An arginine projected from a helix at the heart of the binding site, with an exposed leucine to one side and a lysine to the other. The site belonged to a DUF3781 domain-containing protein from Methanobrevibacter, and a 70-residue minibinder met it with two helices and their connecting loop.

Target sequence: MKKELLSNISKIHTTELGIERIKKNLDIDVENVVEYCINLIKKENSQIKCKGKNYYIQIDNIELTINKTSYTIITAHKKK

Starting binder: NNPNLSPAQRRRDQQLIDFLRMLVGPEDIDEARDFIRDKGPEGSPAAQRRLRRMLREGERRLRRRRAAQQ

In silico complex, binder last:
Amino acid sequence: MKKELLSNISKIHTTELGIERIKKNLDIDVENVVEYCINLIKKENSQIKCKGKNYYIQIDNIELTINKTSYTIITAHKKK
Amino acid sequence: NNPNLSPAQRRRDQQLIDFLRMLVGPEDIDEARDFIRDKGPEGSPAAQRRLRRMLREGERRLRRRRAAQQ
């Protein structure tokens, strides 16, 4: 649920690998990748699906994958 | 532990393995394949073999789950 994810926003983090994947896949060069992703999640048009072990968050042409138990941002992709 | 690996390479290998562990499940298997294609080449040969073994185990669990649903 979007409400549950937003209530736990302070737990959202990523790893060195997550940073690398997100920057590469989204073609961005931001200082704080986690803040960038949190701002995407907070957009009114973001839609969240729970599937298996992860949240999948769709915002415009982007999909983020966040682990439900650790709140780790695993990856991001541009949608076609 | 591989005696020919630098400390940095050993850290990278473990990062890759830990990261894939978060992805290996029936609903996430496509993402696991994508991860291995994207980042697997950065691992040592031993790490790459372990990552592929983890993926095969995940795929096997998915097949068993599908068979049980039939």
């Amino acid at each position: 649920m979007k409400k549950e994810l937003l209530s736990n926003i302070s737990k959202i983090h990523t790893t060195e690998l997550g940073i690398e994947r997100i920057k590469k896949n989204l073609d961005i060069d931001v200082e704080n990748v986690v803040e960038y992703c949190i701002n995407l999640i907070k957009k009114e048009n973001s839609q969240i699906k729970c599937k298996g072990k992860n949240y999948y968050i769709q915002i415009d042409n982007i999909e983020l994958t966040i682990n439900k138990t650790s709140y780790t941002i695993i990856t991001a992709h541009k949608k076609k | 532990n591989n005696p020919n690996l630098s400390p940095a390479q050993r850290r990278r290998d473990q990062q890759l393995i830990d990261f894939l562990r978060m992805l290996v499940g029936p609903e996430d298997i496509d993402e696991a394949r994508d991860f291995i294609r994207d980042k697997g080449p950065e691992g040592s040969p031993a790490a790459q073999r372990r990552l592929r073994r983890m993926l095969r185990e995940g795929e096997r669990r998915l097949r068993r789950r599908r068979a049980a649903q039939q």

All structures and mutation effects were inferred from a computer model, not measured. Each step mutated the template, meaning the best binder so far.

The first step changed F to E at position 35, in the binder's second helix. By the model's reckoning, this variant was a far weaker binder than the template. Phenylalanine had rested against target L17 and R21, whereas the glutamate variant could not be placed reliably. Losing that nonpolar cover was the likely cause, and F35 stayed.

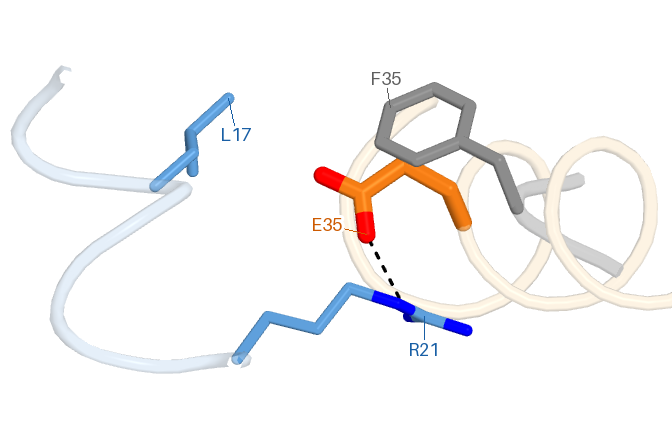
F to E at position 35, with the old side chain gray, the new one orange, and target L17 and R21 blue. Throughout, dashed lines are the polar contacts of just the one model drawn; the description keeps to bonds found in a majority of the models.

With F to H at position 19, in the first helix, predicted binding went up sharply. Phenylalanine had touched target L17, G18, R21 and I74, while histidine kept only L17 and I74. Binder M22 gained a backbone hydrogen bond to target N54, and binder E27 settled against target Y56. A smaller, more polar ring may have fitted better beside the arginine. This variant became the template.

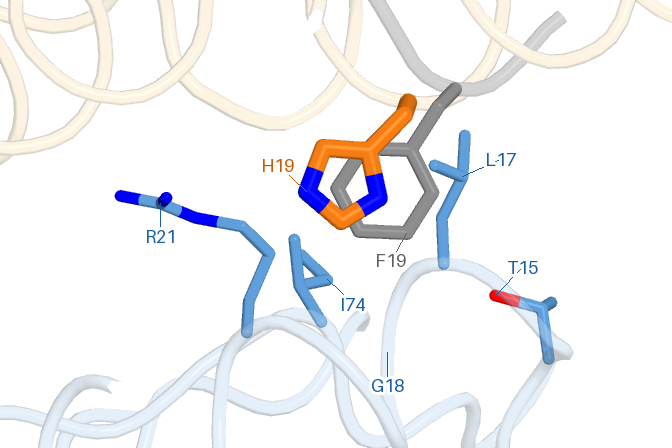
F to H at position 19, with target L17, G18, R21 and I74.

Engineered into the new template, Q to M at position 15 roughly preserved modelled binding. Glutamine had only grazed target E16 and L17 from the first helix. Methionine lay more fully against both, but binder K39 lost contact with target L17, perhaps cancelling any gain. Q15 was retained.

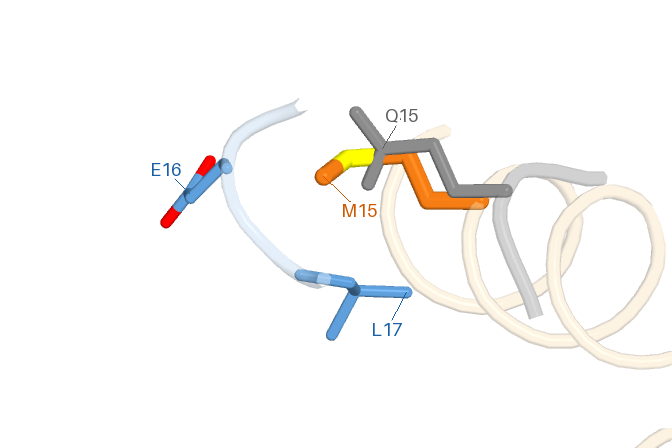
Q to M at position 15, beside target E16 and L17.

The variant with D to W at position 34, in the second helix, was predicted to bind more weakly. Aspartate had formed salt bridges with target R21 and K24. Tryptophan leaned on both but could not pair with their positive charges, apparently a poor exchange. The template kept D34.

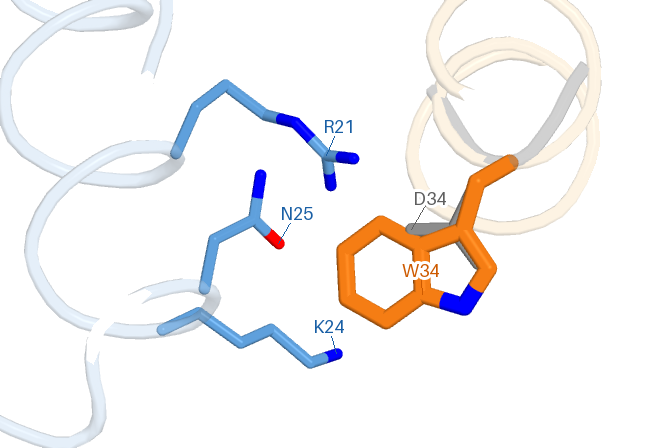
D to W at position 34, near target R21, K24 and N25.

After D to E at position 28, early in the second helix, computed binding went down. Glutamate kept the hydrogen bond to target Y56 but no longer nestled against it, and the backbone bond between binder M22 and target N54 was among the other losses. Since the charge was unchanged, the extra length was probably responsible. D28 remained.

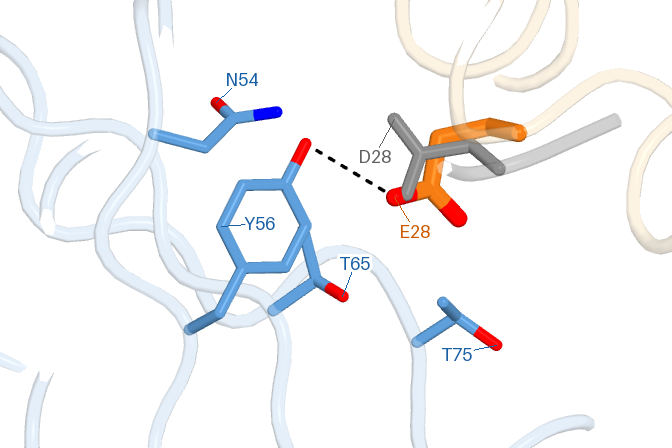
D to E at position 28, with target N54, Y56, T65 and T75.

Introducing E to Q at position 27 loosened predicted binding. Both side chains lay against target K51 and Y56, but salt bridges disappeared elsewhere, from binder R12 to target E20 and from binder D34 to target R21. A negative charge near the target lysine may have helped, though the local contacts did not explain the result. The mutation was dropped.

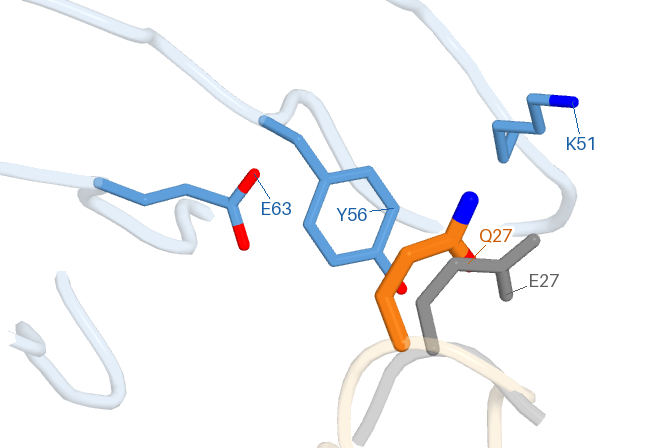
E to Q at position 27, with target K51, Y56 and E63.

D to Q at position 34 gave a weaker binder in the model's estimation. Neutral glutamine merely brushed target R21 and N25, giving up the salt bridges to target R21 and K24. Together with the tryptophan result, this suggested that the basic patch called for a negative charge, and aspartate stayed.

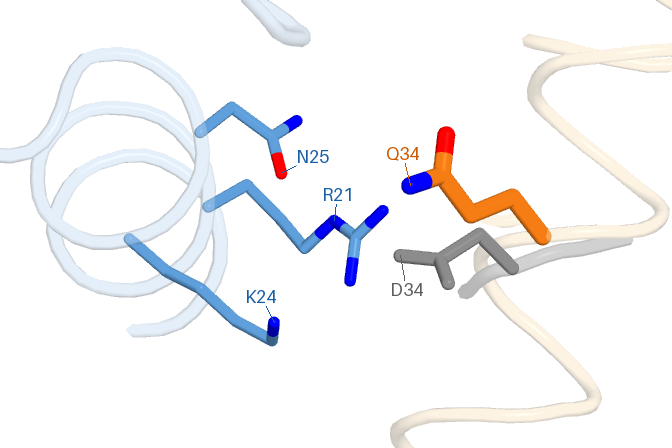
D to Q at position 34, beside target R21, K24 and N25.

With M to L at position 22, at the end of the first helix, modelled binding fell. Methionine had contacted target T72 and I74 and made a backbone hydrogen bond to target N54. Leucine retained only the I74 contact. Its branched shape seemingly could not match methionine's flexible reach, so M22 was kept.

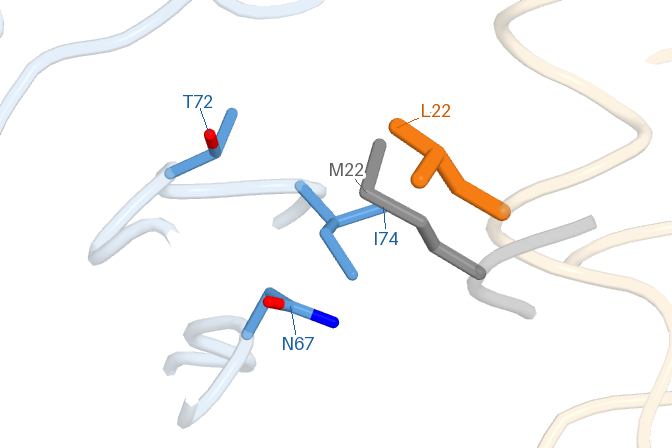
M to L at position 22, near target N67, T72 and I74.

Placed in the template, K to Y at position 39 greatly loosened predicted binding. From the second helix, lysine had lain along target L17 and E20 and formed a salt bridge with the latter. Tyrosine contacted target L17 and R21 instead. New hydrogen bonds from binder H19 to target R21 and the I74 backbone apparently could not compensate, and the mutation was discarded.

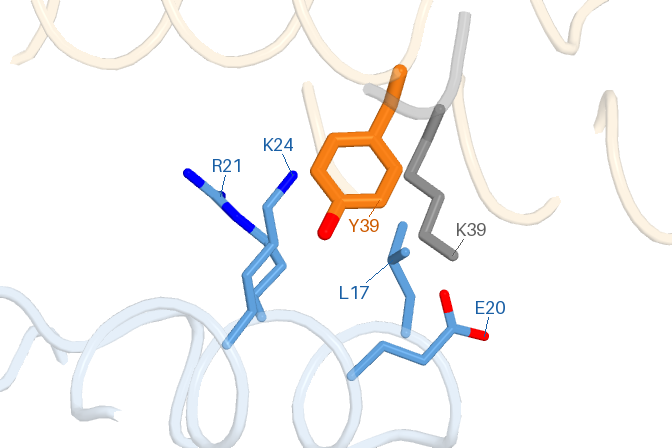
K to Y at position 39, with target L17, E20, R21 and K24.

The model judged the variant with K to N at position 39 a weaker binder. Short, neutral asparagine scarcely reached target R21 and left target L17 and E20 behind. A small replacement had now lost the same salt bridge as a large one, suggesting that bulk was not the whole problem. K39 stayed.

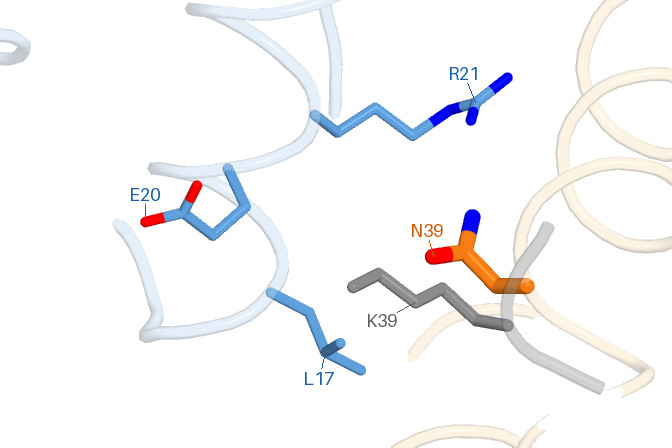
K to N at position 39, near target L17, E20 and R21.

With G to D at position 25, in the binder's connecting loop, predicted binding rose. Glycine had made no lasting contact, whereas aspartate rested against target K53 and hydrogen-bonded to its backbone. A carboxylate is a good partner for a backbone NH, and this one plausibly anchored loop to loop. The template now carried both H19 and D25.

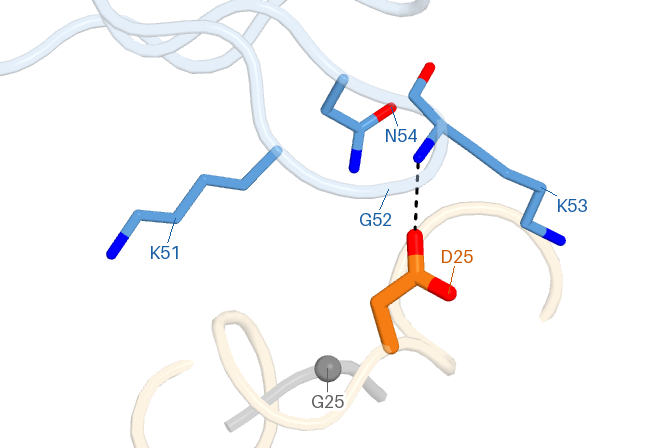
G to D at position 25, beside target K51, G52, K53 and N54.

Engineered into this template, H to F at position 19 loosened computed binding severely. The restored phenylalanine again pressed on target R21 as well as L17 and I74, while binder K39 lost its packing against target E20. This reinforced the inference that the larger, nonpolar ring sat poorly beside the arginine. H19 was retained.

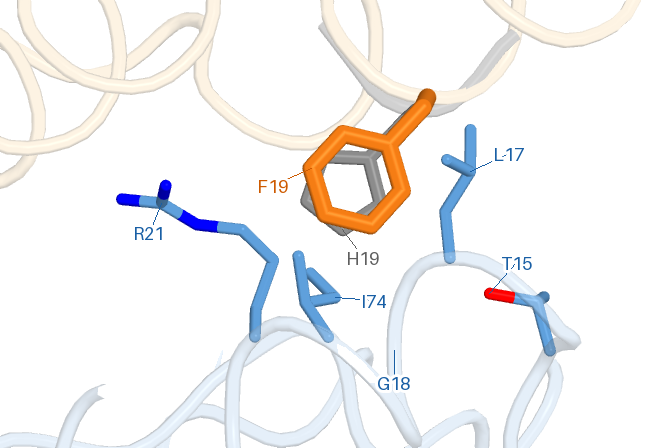
H to F at position 19, with target L17, G18, R21 and I74.

K to Y at position 39, now tried alongside D25, produced a far weaker binder by the model's reckoning. Tyrosine again traded target E20 for R21, and binder D34 and D38 lost their salt bridges to that arginine. The ring may thus have disturbed neighbouring charge pairs too. The template was unchanged.

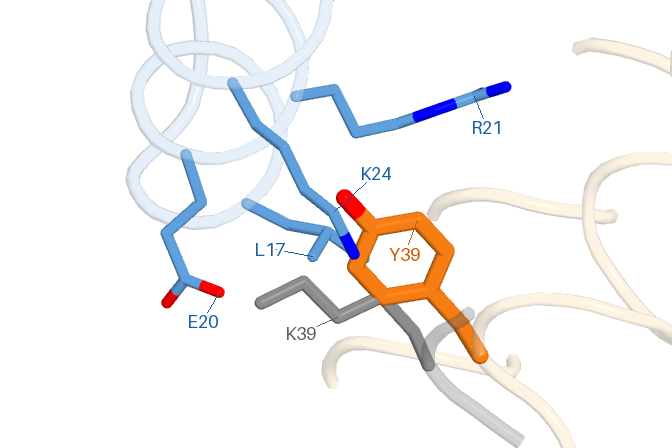
K to Y at position 39, among target L17, E20, R21 and K24.

After K to L at position 39, expected binding dropped steeply. Although hydrophobic, leucine did not take over lysine's contact with target L17, and only skimmed target R21. Binder E31 also lost its bonds to target R21 and T75. Every replacement had forfeited the salt bridge to target E20, the likeliest shared cause, and lysine remained.

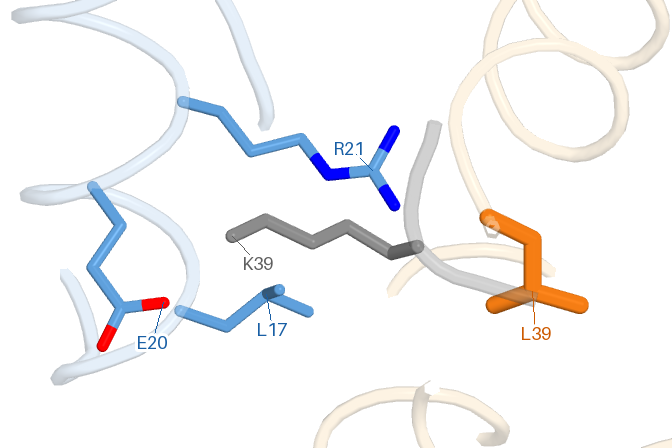
K to L at position 39, beside target L17, E20 and R21.

Introducing E to R at position 31, in the second helix, weakened modelled binding. Glutamate had made a salt bridge with target R21 and a hydrogen bond with target T75. Arginine touched target T75 and H77 but formed neither bond, and its charge presumably suited this basic region less well. E31 stayed.

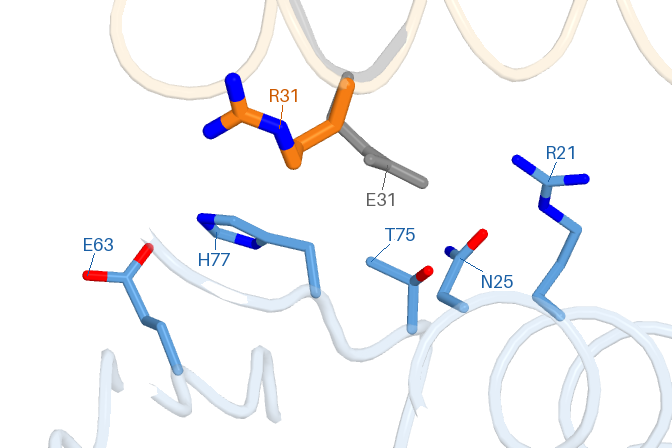
E to R at position 31, with target R21, T75 and H77.

The variant with D to V at position 28 was computed to be a much weaker binder. In this template, aspartate had hydrogen-bonded to target N54 and Y56. Valine offered only nonpolar contact with target Y56 and T65, and binder M22 and D25 lost their hydrogen bonds nearby. Given the glutamate result, both short length and polarity appeared to matter. D28 was kept.

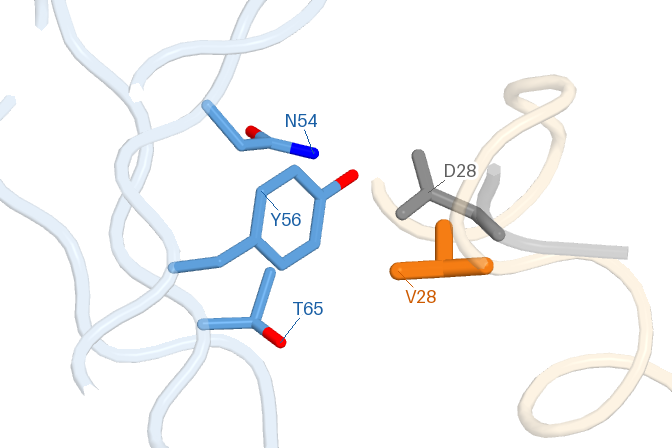
D to V at position 28, near target N54, Y56 and T65.

Built into the first helix, L to V at position 16 loosened predicted binding. Leucine had sat against target L17, which the shorter valine hardly reached. Reduced hydrophobic contact probably accounted for the loss, and the mutation was not carried forward.

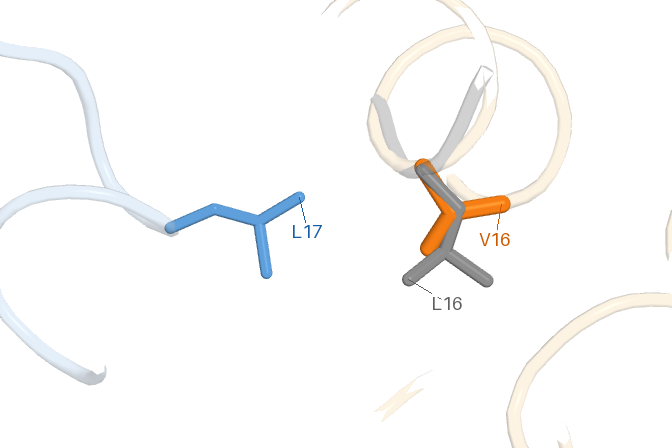
L to V at position 16, beside target L17.

The best design overall combined F to H at position 19 with G to D at position 25. Its interface was confidently modelled, and it was predicted to bind far better than the starting design.

Final binder: NNPNLSPAQRRRDQQLIDHLRMLVDPEDIDEARDFIRDKGPEGSPAAQRRLRRMLREGERRLRRRRAAQQ

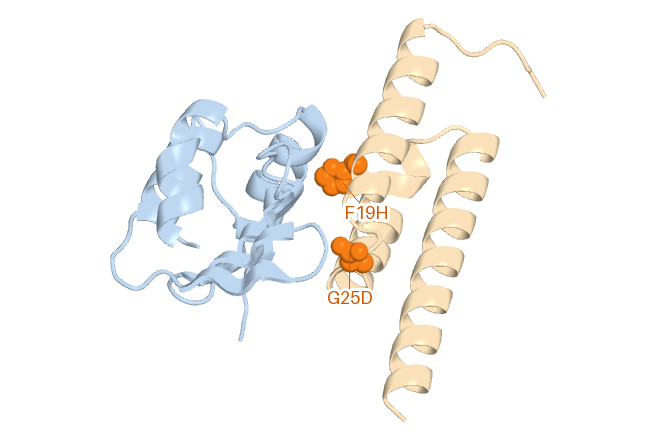
The final complex, with the target pale blue, the binder pale orange, and the changed side chains H19 and D25 as orange spheres.

Overall, the predictions favored a binder that covered target L17 and I74 with well-fitted side chains: leucine at 16, histidine at 19, flexible methionine at 22 and aromatic phenylalanine at 35. Around these, they favored complementary charges, with acids at binder positions 31 and 34 facing target R21, and lysine at 39 reaching target E20. Short aspartates at binder positions 25 and 28 supplied hydrogen bonds to target K53, N54 and Y56, with glutamate preferred over glutamine at 27. The changes to avoid, by these predictions, were neutralizing or reversing those charges, lengthening the acid at 28, trimming the nonpolar contacts, and placing phenylalanine at 19 against the target's central arginine.